Interviewer: What is the target?

Designer: It is 8-oxo-dGTP diphosphatase from Bacillota, an enzyme that breaks down an oxidized nucleotide. The site combines leucine-rich surface with exposed backbone and several acidic side chains.

Interviewer: The target sequence is MKSPVTTLCYIEQDDKYLMLHRIKKKNDLNEDKWVGIGGHAEEGESPEDCLLREAMEETGLSLTSYQFRGLVTFVSDKWGTEYMCLYTADGFEGEMIDCNEGCLEWIAKSKIPELNLWTGDLIFFRLLEEKVPFFSLKLRYEGDLLAEWQLNGKDMTGTVLSDEKWKEILDSLKQV

The starting minibinder, 73 residues long, is SSAREKILILMQRVYVGGEEGEEKAERLAAILKKAKGMSDEELIAAVKEVLATDSSDSLLKQLKKAVEEAEAQ

Predicted complex (target, then binder):
């Protein structure tokens, strides 16, 4: 069974992320969830080639400033495994188009926890906001329940992510 | 059930993404570890006890709403 490489991008402006509400097909792993922009890398594409193509296809925007922030290993008992190249983009040109994948909306970063999203996304949103170095994050689901997660190979399953725990994590990620 | 699953998911979101008191988050994590051995009624009762005090945390509010909806059934 193949484990595809994909891209996932959160385009940001004015303390908001551009989010896609997937309100389309039955049998969509993201059905009725809010996600970032992205898709499967095609033959011969780098992650950046995929990133730019998917942004144009889904939003009409040409990304002019973006960063490769981490690798998210998404594991599902229903959908299999994806290796997701996670990006943020803070520079773009063009005008947004209607997206065939669903509805695009600029969502305030403070409102993200109110959305129907994959639970593990809350973990990488915090990592993105803290501007941590490149990270590897495994998120394994049984249905929609986060059954296991790892940060840089360390099992973090069941960890309560209090402010104190976050301070520990962030200190370790920024260690010299 | 669907209501049970929603409650379990929201409990997780509180302790991975919430900003309110660590004490509630730790109690929810402990309940989640035992959830497979609980009936729906036992789970709802345990979670309600954690939610007895009010919170401004959006995830705790969502969890409270989900519990109230499950009870109304």
């Amino acid at each position: 069974m193949k484990s595809p490489v994909t891209t996932l991008c959160y385009i940001e402006q004015d303390d908001k992320y551009l989010m896609l509400h997937r309100i389309k097909k039955k049998n969509d792993l993201n059905e009725d969830k809010w996600v970032g922009i992205g898709g499967h890398a095609e033959e011969g594409e780098s992650p950046e080639d995929c990133l730019l193509r998917e942004a144009m296809e889904e939003t009409g925007l040409s990304l002019t400033s973006y960063q490769f922030r981490g690798l998210v290993t998404f594991v599902s008992d229903k959908w299999g495994t994806e290796y997701m190249c996670l990006y943020t983009a803070d520079g773009f040109e063009g005008e947004m188009i209607d997206c065939n994948e669903g509805c695009l909306e600029w969502i305030a970063k403070s409102k993200i926890p109110e959305l129907n999203l994959w639970t593990g996304d809350l973990i990488f949103f915090r990592l993105l906001e803290e501007k941590v170095p490149f990270f590897s994050l495994k998120l394994r689901y049984e249905g929609d329940l986060l059954a296991e997660w790892q940060l840089n190979g360390k099992d973090m399953t069941g960890t309560v992510l209090s402010d104190e725990k976050w301070k520990e994590i962030l200190d370790s990620l920024k260690q010299v | 059930s669907s209501a049970r699953e929603k409650i379990l998911i929201l409990m997780q979101r509180v302790y991975v993404g919430g900003e309110e008191g660590e004490e509630k988050a730790e109690r929810l994590a402990a309940i989640l570890k035992k959830a497979k051995g609980m009936s729906d009624e036992e789970l709802i009762a345990a979670v309600k006890e954690v939610l007895a005090t009010d919170s401004s945390d959006s995830l705790l509010k969502q969890l409270k709403k989900a519990v109230e909806e499950a009870e109304a059934q």

How do they meet?

Designer: The binder's first helix lies against target residues including Thr119, Leu122, Leu145 and Val160, with its second and fourth helices adding contacts. All structures and binding effects here are computed, not measured. Each mutant is compared with the reference, the best design so far.

Interviewer: What happens with binder Arg13 to Leu and Glu26 to Asp?

Designer: Arg13, in the first helix, hydrogen-bonds to target Thr119 and the Leu117 backbone; Glu26, in the second, rests on target Val160. Predicted affinity falls sharply, and no reliable binding arrangement emerges. Leucine cannot replace those hydrogen bonds, a plausible cause, though the shorter Asp26 may contribute.

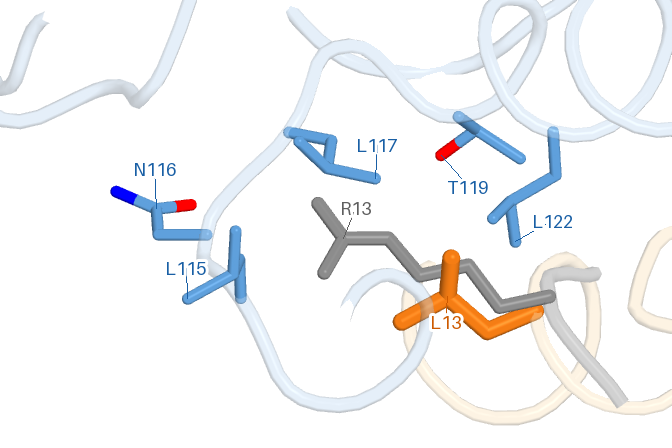
Binder Arg13 (gray) to Leu (orange), with target Leu117, Thr119 and Leu122 in blue. Throughout, dashed lines are the polar contacts of just the one model drawn; the text goes by what most predictions agree on, which may be fewer bonds.

Interviewer: And Ile9 to Val with Val16 to Ile?

Designer: Both are in the first helix. Ile9 contacts target Asp144 and Leu145, while Val16 only grazes the patch around target Ile123. Predicted affinity rises, making this the reference. Val9 keeps its partners, and Ile16 settles against target Ile123 and Leu161. Its extra carbon may fill that hydrophobic patch better, although the two substitutions aren't separated.

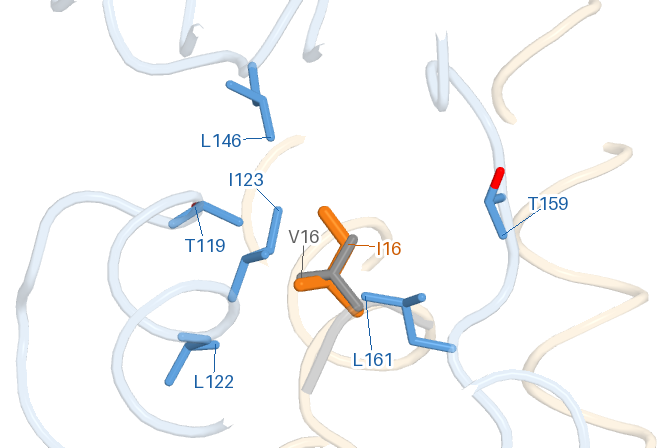
Binder Val16 to Ile, near target Leu122, Ile123 and Leu161.

Interviewer: What about Gly17 to Asn and Glu20 to Val?

Designer: In the loop after that helix, Gly17 brushes target Leu122 and Glu20 has no lasting contact. Computed binding goes down. Asn17 reaches target Pro113 and Val20 finds no partner, so the contacts don't explain the loss.

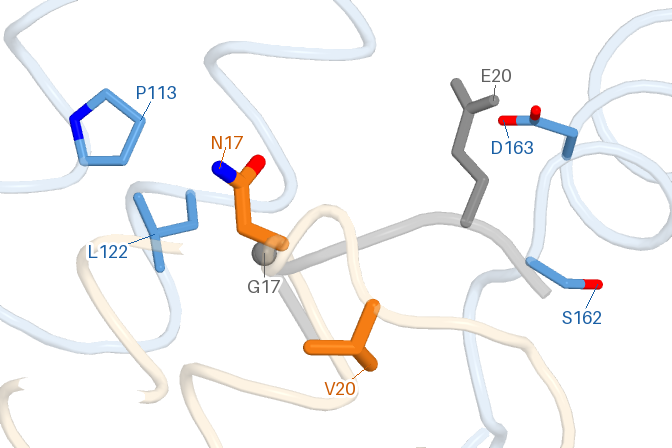
Binder Gly17 to Asn and Glu20 to Val, with target Pro113, Leu122, Ser162 and Asp163.

Interviewer: Take Arg13 to Phe, Tyr15 to Ile and Gly21 to Asn.

Designer: Arg13 makes its hydrogen bonds, and loop residue Gly21 is free of the target. Tyr15, in the first helix, lies on target Val160 and bonds backbone to backbone with Leu161. The combination is predicted to be harmful. Ile15 preserves those contacts and Asn21 adds none. Phe13 covers target Leu117, Thr119 and Leu122 without hydrogen bonds, suggesting that packing alone cannot replace arginine.

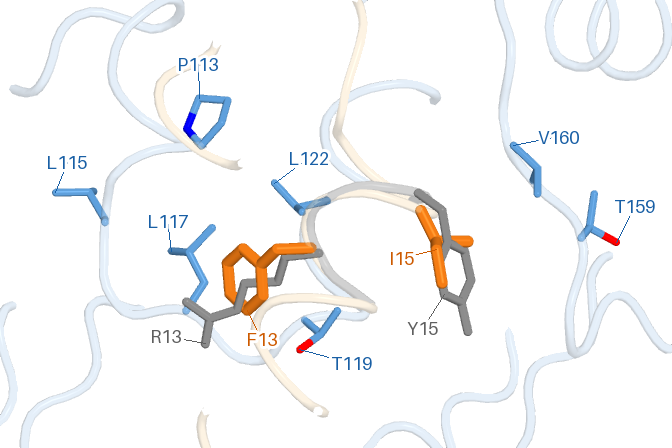
Binder Arg13 to Phe and Tyr15 to Ile, with target Leu117, Thr119, Leu122 and Val160.

Interviewer: How about Gly17 to Asn, Gly18 to Pro and Gly21 to Asp?

Designer: Among these loop glycines, only Gly17 even skims the target, at Leu122. Predicted affinity increases, and all three substitutions carry forward. Asn17 meets target Pro113 and Leu122, Pro18 sits on Leu161, and Asp21 stays unengaged. Replacing flexible glycines may steady the loop. Asn17 also appears with Val20, where computed binding drops, so its companions seem to matter.

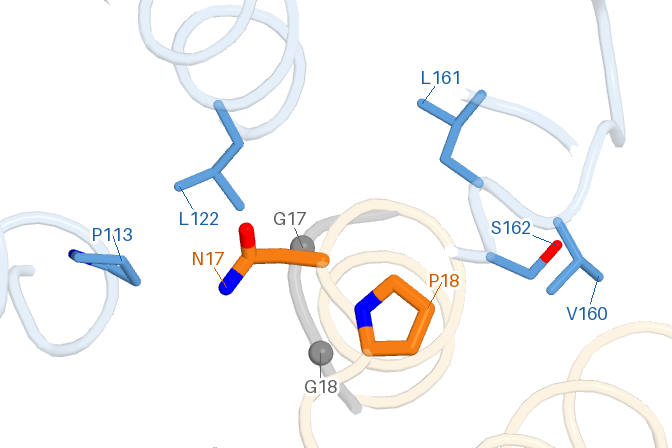
Binder Gly17 to Asn and Gly18 to Pro, with target Pro113, Leu122 and Leu161.

Interviewer: What do Leu28 to Ala and Ser58 to Val do?

Designer: Leu28, in the second helix, has no stable target partner; Ser58, in the fourth, touches target Glu114. Predicted affinity is about unchanged, so the reference stays. Val58 touches the same glutamate, a contact that apparently needs no hydroxyl.

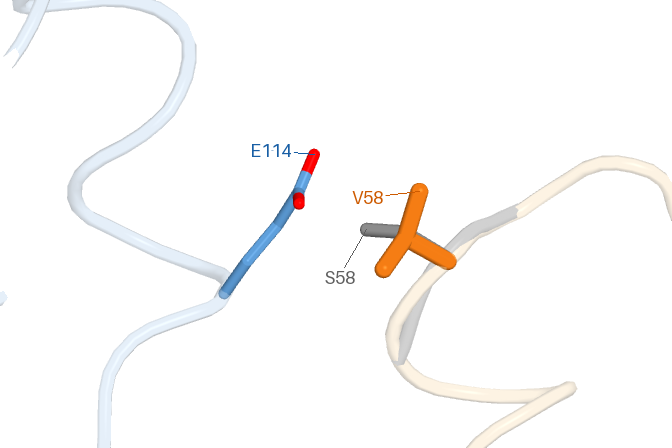
Binder Ser58 to Val, beside target Glu114.

Interviewer: And Ala3 to Pro with Leu32 to Tyr?

Designer: Ala3 sits off the interface near the start of the first helix, and Leu32, in the second, grazes target Leu145. Computed binding goes up, giving a new reference. Pro3 remains off the interface and Tyr32 still only grazes. Binder Glu5 and Leu8 now rest on target Leu145, but other contacts disappear, including Glu5's hydrogen bond to the Asp144 backbone. The helix may shift a little; the contacts offer no clear explanation.

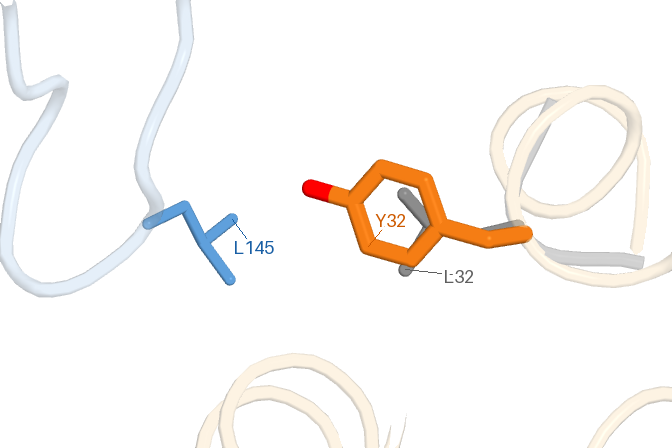
Binder Leu32 to Tyr, near target Leu145.

Interviewer: What about Glu23 to Asp with Ser58 to Val?

Designer: Glu23, in the second helix, makes no regular target contact, and Ser58 still meets target Glu114. The pair is predicted to be harmless, but isn't kept. Asp23 and Val58 repeat that pattern, which fits the lack of change.

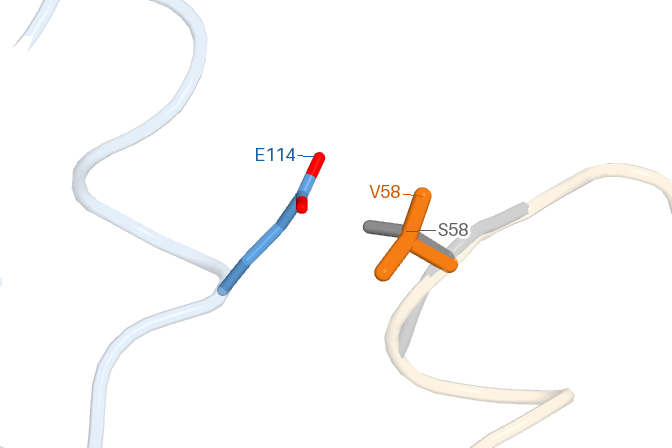
Binder Ser58 to Val, with target Glu114.

Interviewer: Consider Arg13 to Pro, Glu22 to Val and Ala29 to Tyr.

Designer: Arg13 now also bonds to target Asn116. In the second helix, Glu22 contacts target Ser162 and bonds to the Asp163 backbone, while Ala29 brushes Val160. These substitutions are expected to reduce affinity. Pro13 keeps only packing against Thr119, and Val22 only against Ser162. Tyr29 gains target Gly158 and Val160, but the missing hydrogen bonds, and perhaps proline's strain on the helix, may outweigh that.

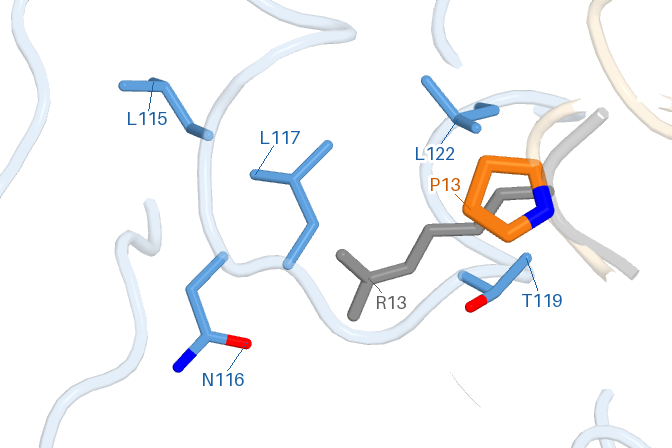
Binder Arg13 to Pro, with target Asn116, Leu117 and Thr119.

Interviewer: And Tyr15 to Pro with Ala25 to Gln?

Designer: Tyr15 lies across target Gly158 and Val160; Ala25, in the second helix, just reaches Val160. Predicted affinity decreases steeply. Pro15 retains Val160 and the backbone bond to target Leu161 but loses Gly158, and Gln25 makes only glancing contacts. Proline may distort the helix, or glutamine may be too large here.

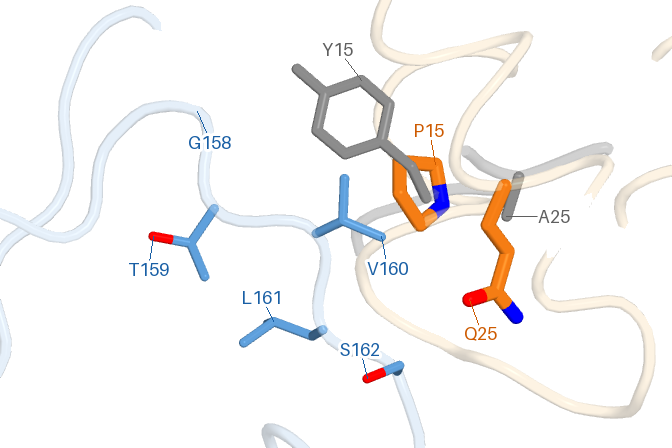
Binder Tyr15 to Pro and Ala25 to Gln, with target Gly158, Val160 and Leu161.

Interviewer: What follows from Ile16 to Thr and Lys33 to Gly?

Designer: Ile16 now presses on target Leu122 and Ile123, and Lys33, in the second helix, skims Gly158. Computed binding holds roughly level, and the reference stands. Thr16 contacts target Thr119 and Ile123, while Gly33 loses touch. Threonine branches like isoleucine and may preserve enough packing.

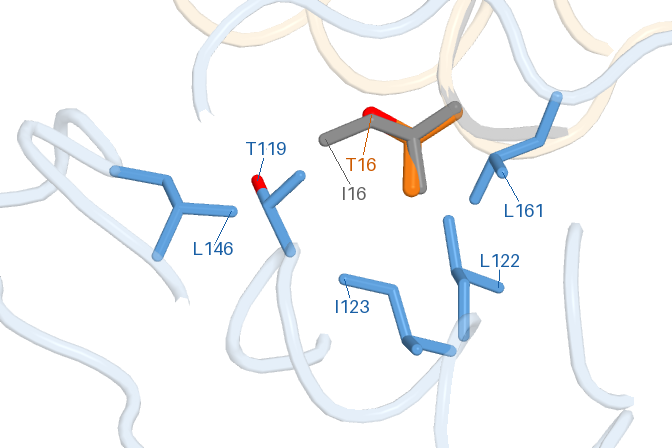
Binder Ile16 to Thr, with target Thr119, Leu122 and Ile123.

Interviewer: How about Pro18 to Lys and Ala25 to Tyr?

Designer: Pro18 rests on target Leu161, with Ala25 at the edge of Val160. There is a large fall in predicted affinity. Lys18 merely brushes target Asp163, Tyr25 finds no steady partner, and binder Asn17 loses target Pro113. The loop may loosen without proline, though the bulk at position 25 is also suspect.

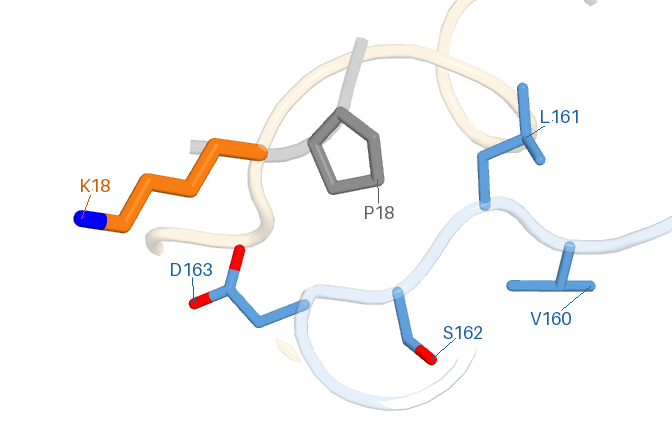
Binder Pro18 to Lys, with target Leu161 and Asp163.

Interviewer: And Tyr15 to Ile with Pro18 to Asn?

Designer: Between them, the old residues cover target Gly158, Val160 and Leu161. Computed binding goes down. Ile15 keeps Val160 and the backbone bond but misses Gly158, and Asn18 hardly engages Leu161. Thinner packing along this target loop is a likely reason.

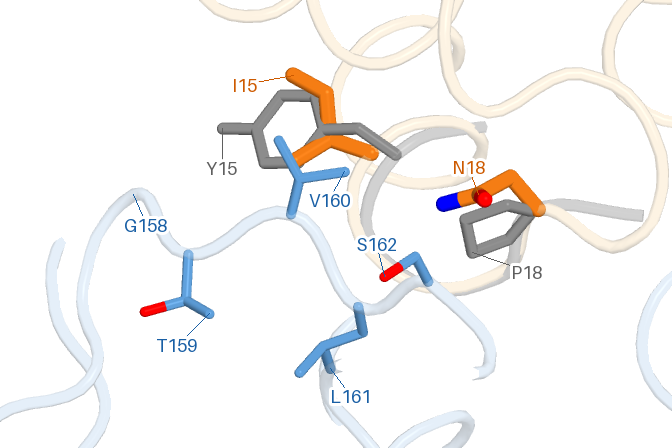
Binder Tyr15 to Ile and Pro18 to Asn, with target Gly158, Val160 and Leu161.

Interviewer: What about Gln12 to Gly and Ile16 to Gln?

Designer: Gln12, in the first helix, lies against target Leu146 and hydrogen-bonds to its backbone; Ile16 meets Leu122 and Ile123. This mutant is expected to reduce affinity greatly. Gly12 loses contact, and Gln16 only grazes its surroundings. Two neighboring turns of helix thus lose their hold, and glycine may also destabilize the helix itself.

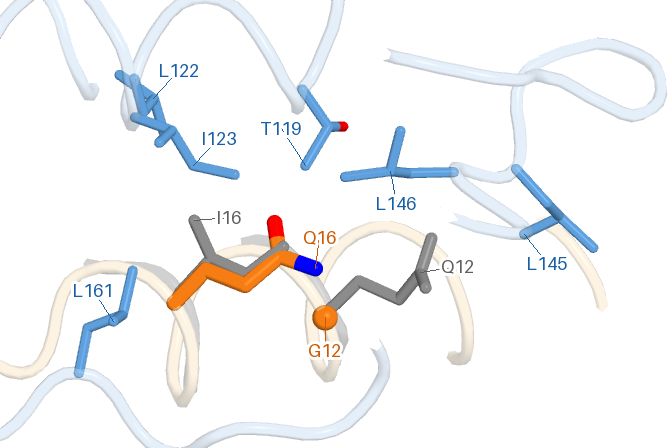
Binder Gln12 to Gly and Ile16 to Gln, with target Leu122, Ile123 and Leu146.

Interviewer: Take Glu5 to Trp, Val9 to Phe and Glu22 to Tyr.

Designer: Glu5 and Val9, in the first helix, both touch target Leu145, and Val9 also touches Asp144. Glu5 and Glu22 sit near like charges, target Asp144 and Asp163 respectively. Predicted affinity falls. Trp5 contacts Asp144 and Leu145, and Tyr22 adds a hydrogen bond to Asp163. However, Phe9 loses Leu145, and binder Arg13 and Asn17 lose target Asn116 and Pro113. The large rings may displace the binder, offsetting any relief from repulsion.

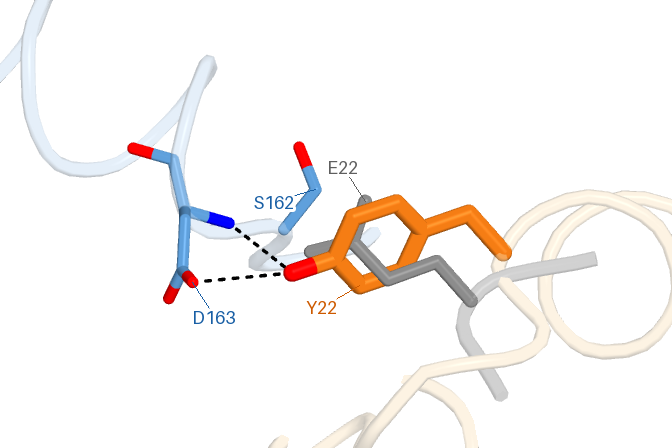
Binder Glu22 to Tyr, with target Ser162 and Asp163.

Interviewer: And Ile16 to Tyr with Glu26 to Lys?

Designer: Ile16 sits on target Leu122 and Ile123, and Glu26 on Val160. Predicted affinity barely moves, so neither is adopted. Tyr16 instead contacts target Leu146, Trp149, Gly158 and Leu161, hydrogen-bonding to Trp149 and the Gly158 backbone. That may be an even trade. Lys26 keeps Val160 despite the reversed charge.

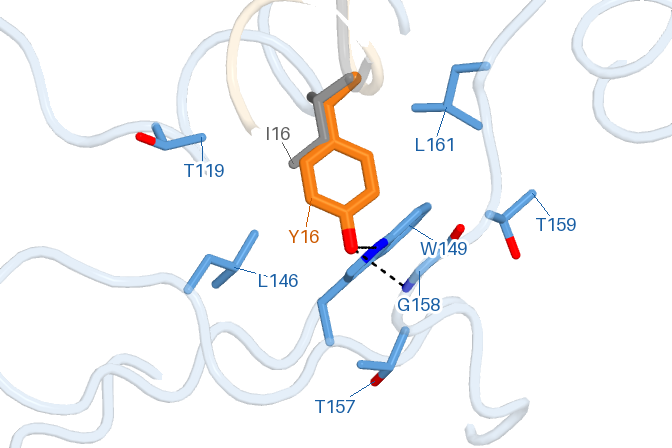
Binder Ile16 to Tyr, with target Leu146, Trp149, Gly158 and Leu161.

Interviewer: What happens with Leu8 to Asn and Ala25 to Arg?

Designer: Leu8, in the first helix, leans on target Leu145, and Ala25 lightly touches Val160. Computed binding goes down a long way. Asn8 scarcely reaches Leu145, and Arg25 only brushes target Leu161 and Ser162. Lost hydrophobic packing could be responsible. Yet every mutant enlarging Ala25 shows a large predicted loss, so crowding is also plausible, though each carries another substitution.

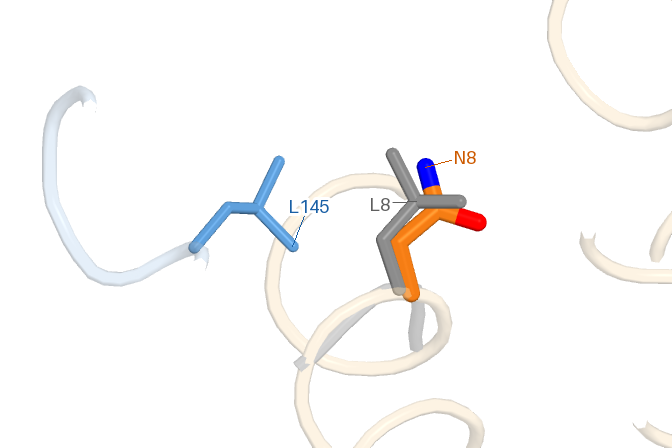
Binder Leu8 to Asn, beside target Leu145.

Interviewer: Which design is best overall?

Designer: The one carrying Ala3 to Pro, Ile9 to Val, Val16 to Ile, Gly17 to Asn, Gly18 to Pro, Gly21 to Asp and Leu32 to Tyr. Its predicted binding is far better than the starting design's, and its interface is modelled with confidence.

Its sequence is SSPREKILVLMQRVYINPEEDEEKAERLAAIYKKAKGMSDEELIAAVKEVLATDSSDSLLKQLKKAVEEAEAQ

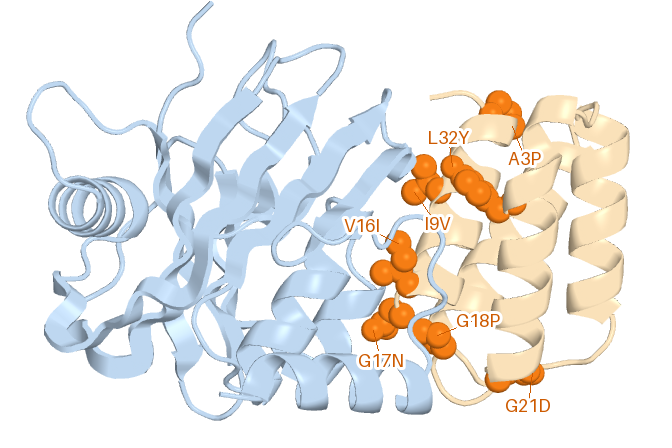
The final complex, with the target pale blue, the binder pale orange and side chains that differ from the start as orange spheres.

Interviewer: So what does this target want from a binder?

Designer: The predictions favor a first helix that combines hydrogen bonds with hydrophobic packing. Binder Arg13 bonds to target Asn116, Thr119 and the Leu117 backbone, and Gln12 to the Leu146 backbone. Aliphatic Leu8 and Val9 cover target Leu145, aromatic Tyr15 spans Gly158 and Val160, and Ile16 meets Leu122 and Ile123. In the following loop, Asn17 and Pro18 are favored together, reaching target Pro113 and Leu161.

There is latitude for threonine or tyrosine at binder position 16, lysine at 26 and valine at 58. The predictions argue against replacing Arg13, Tyr15 or Pro18, stripping the side chain from Gln12, making position 8 polar, enlarging Ala25, or putting large rings at 5, 9 and 22 together. Because the substitutions come in groups, each single-position preference remains an inference.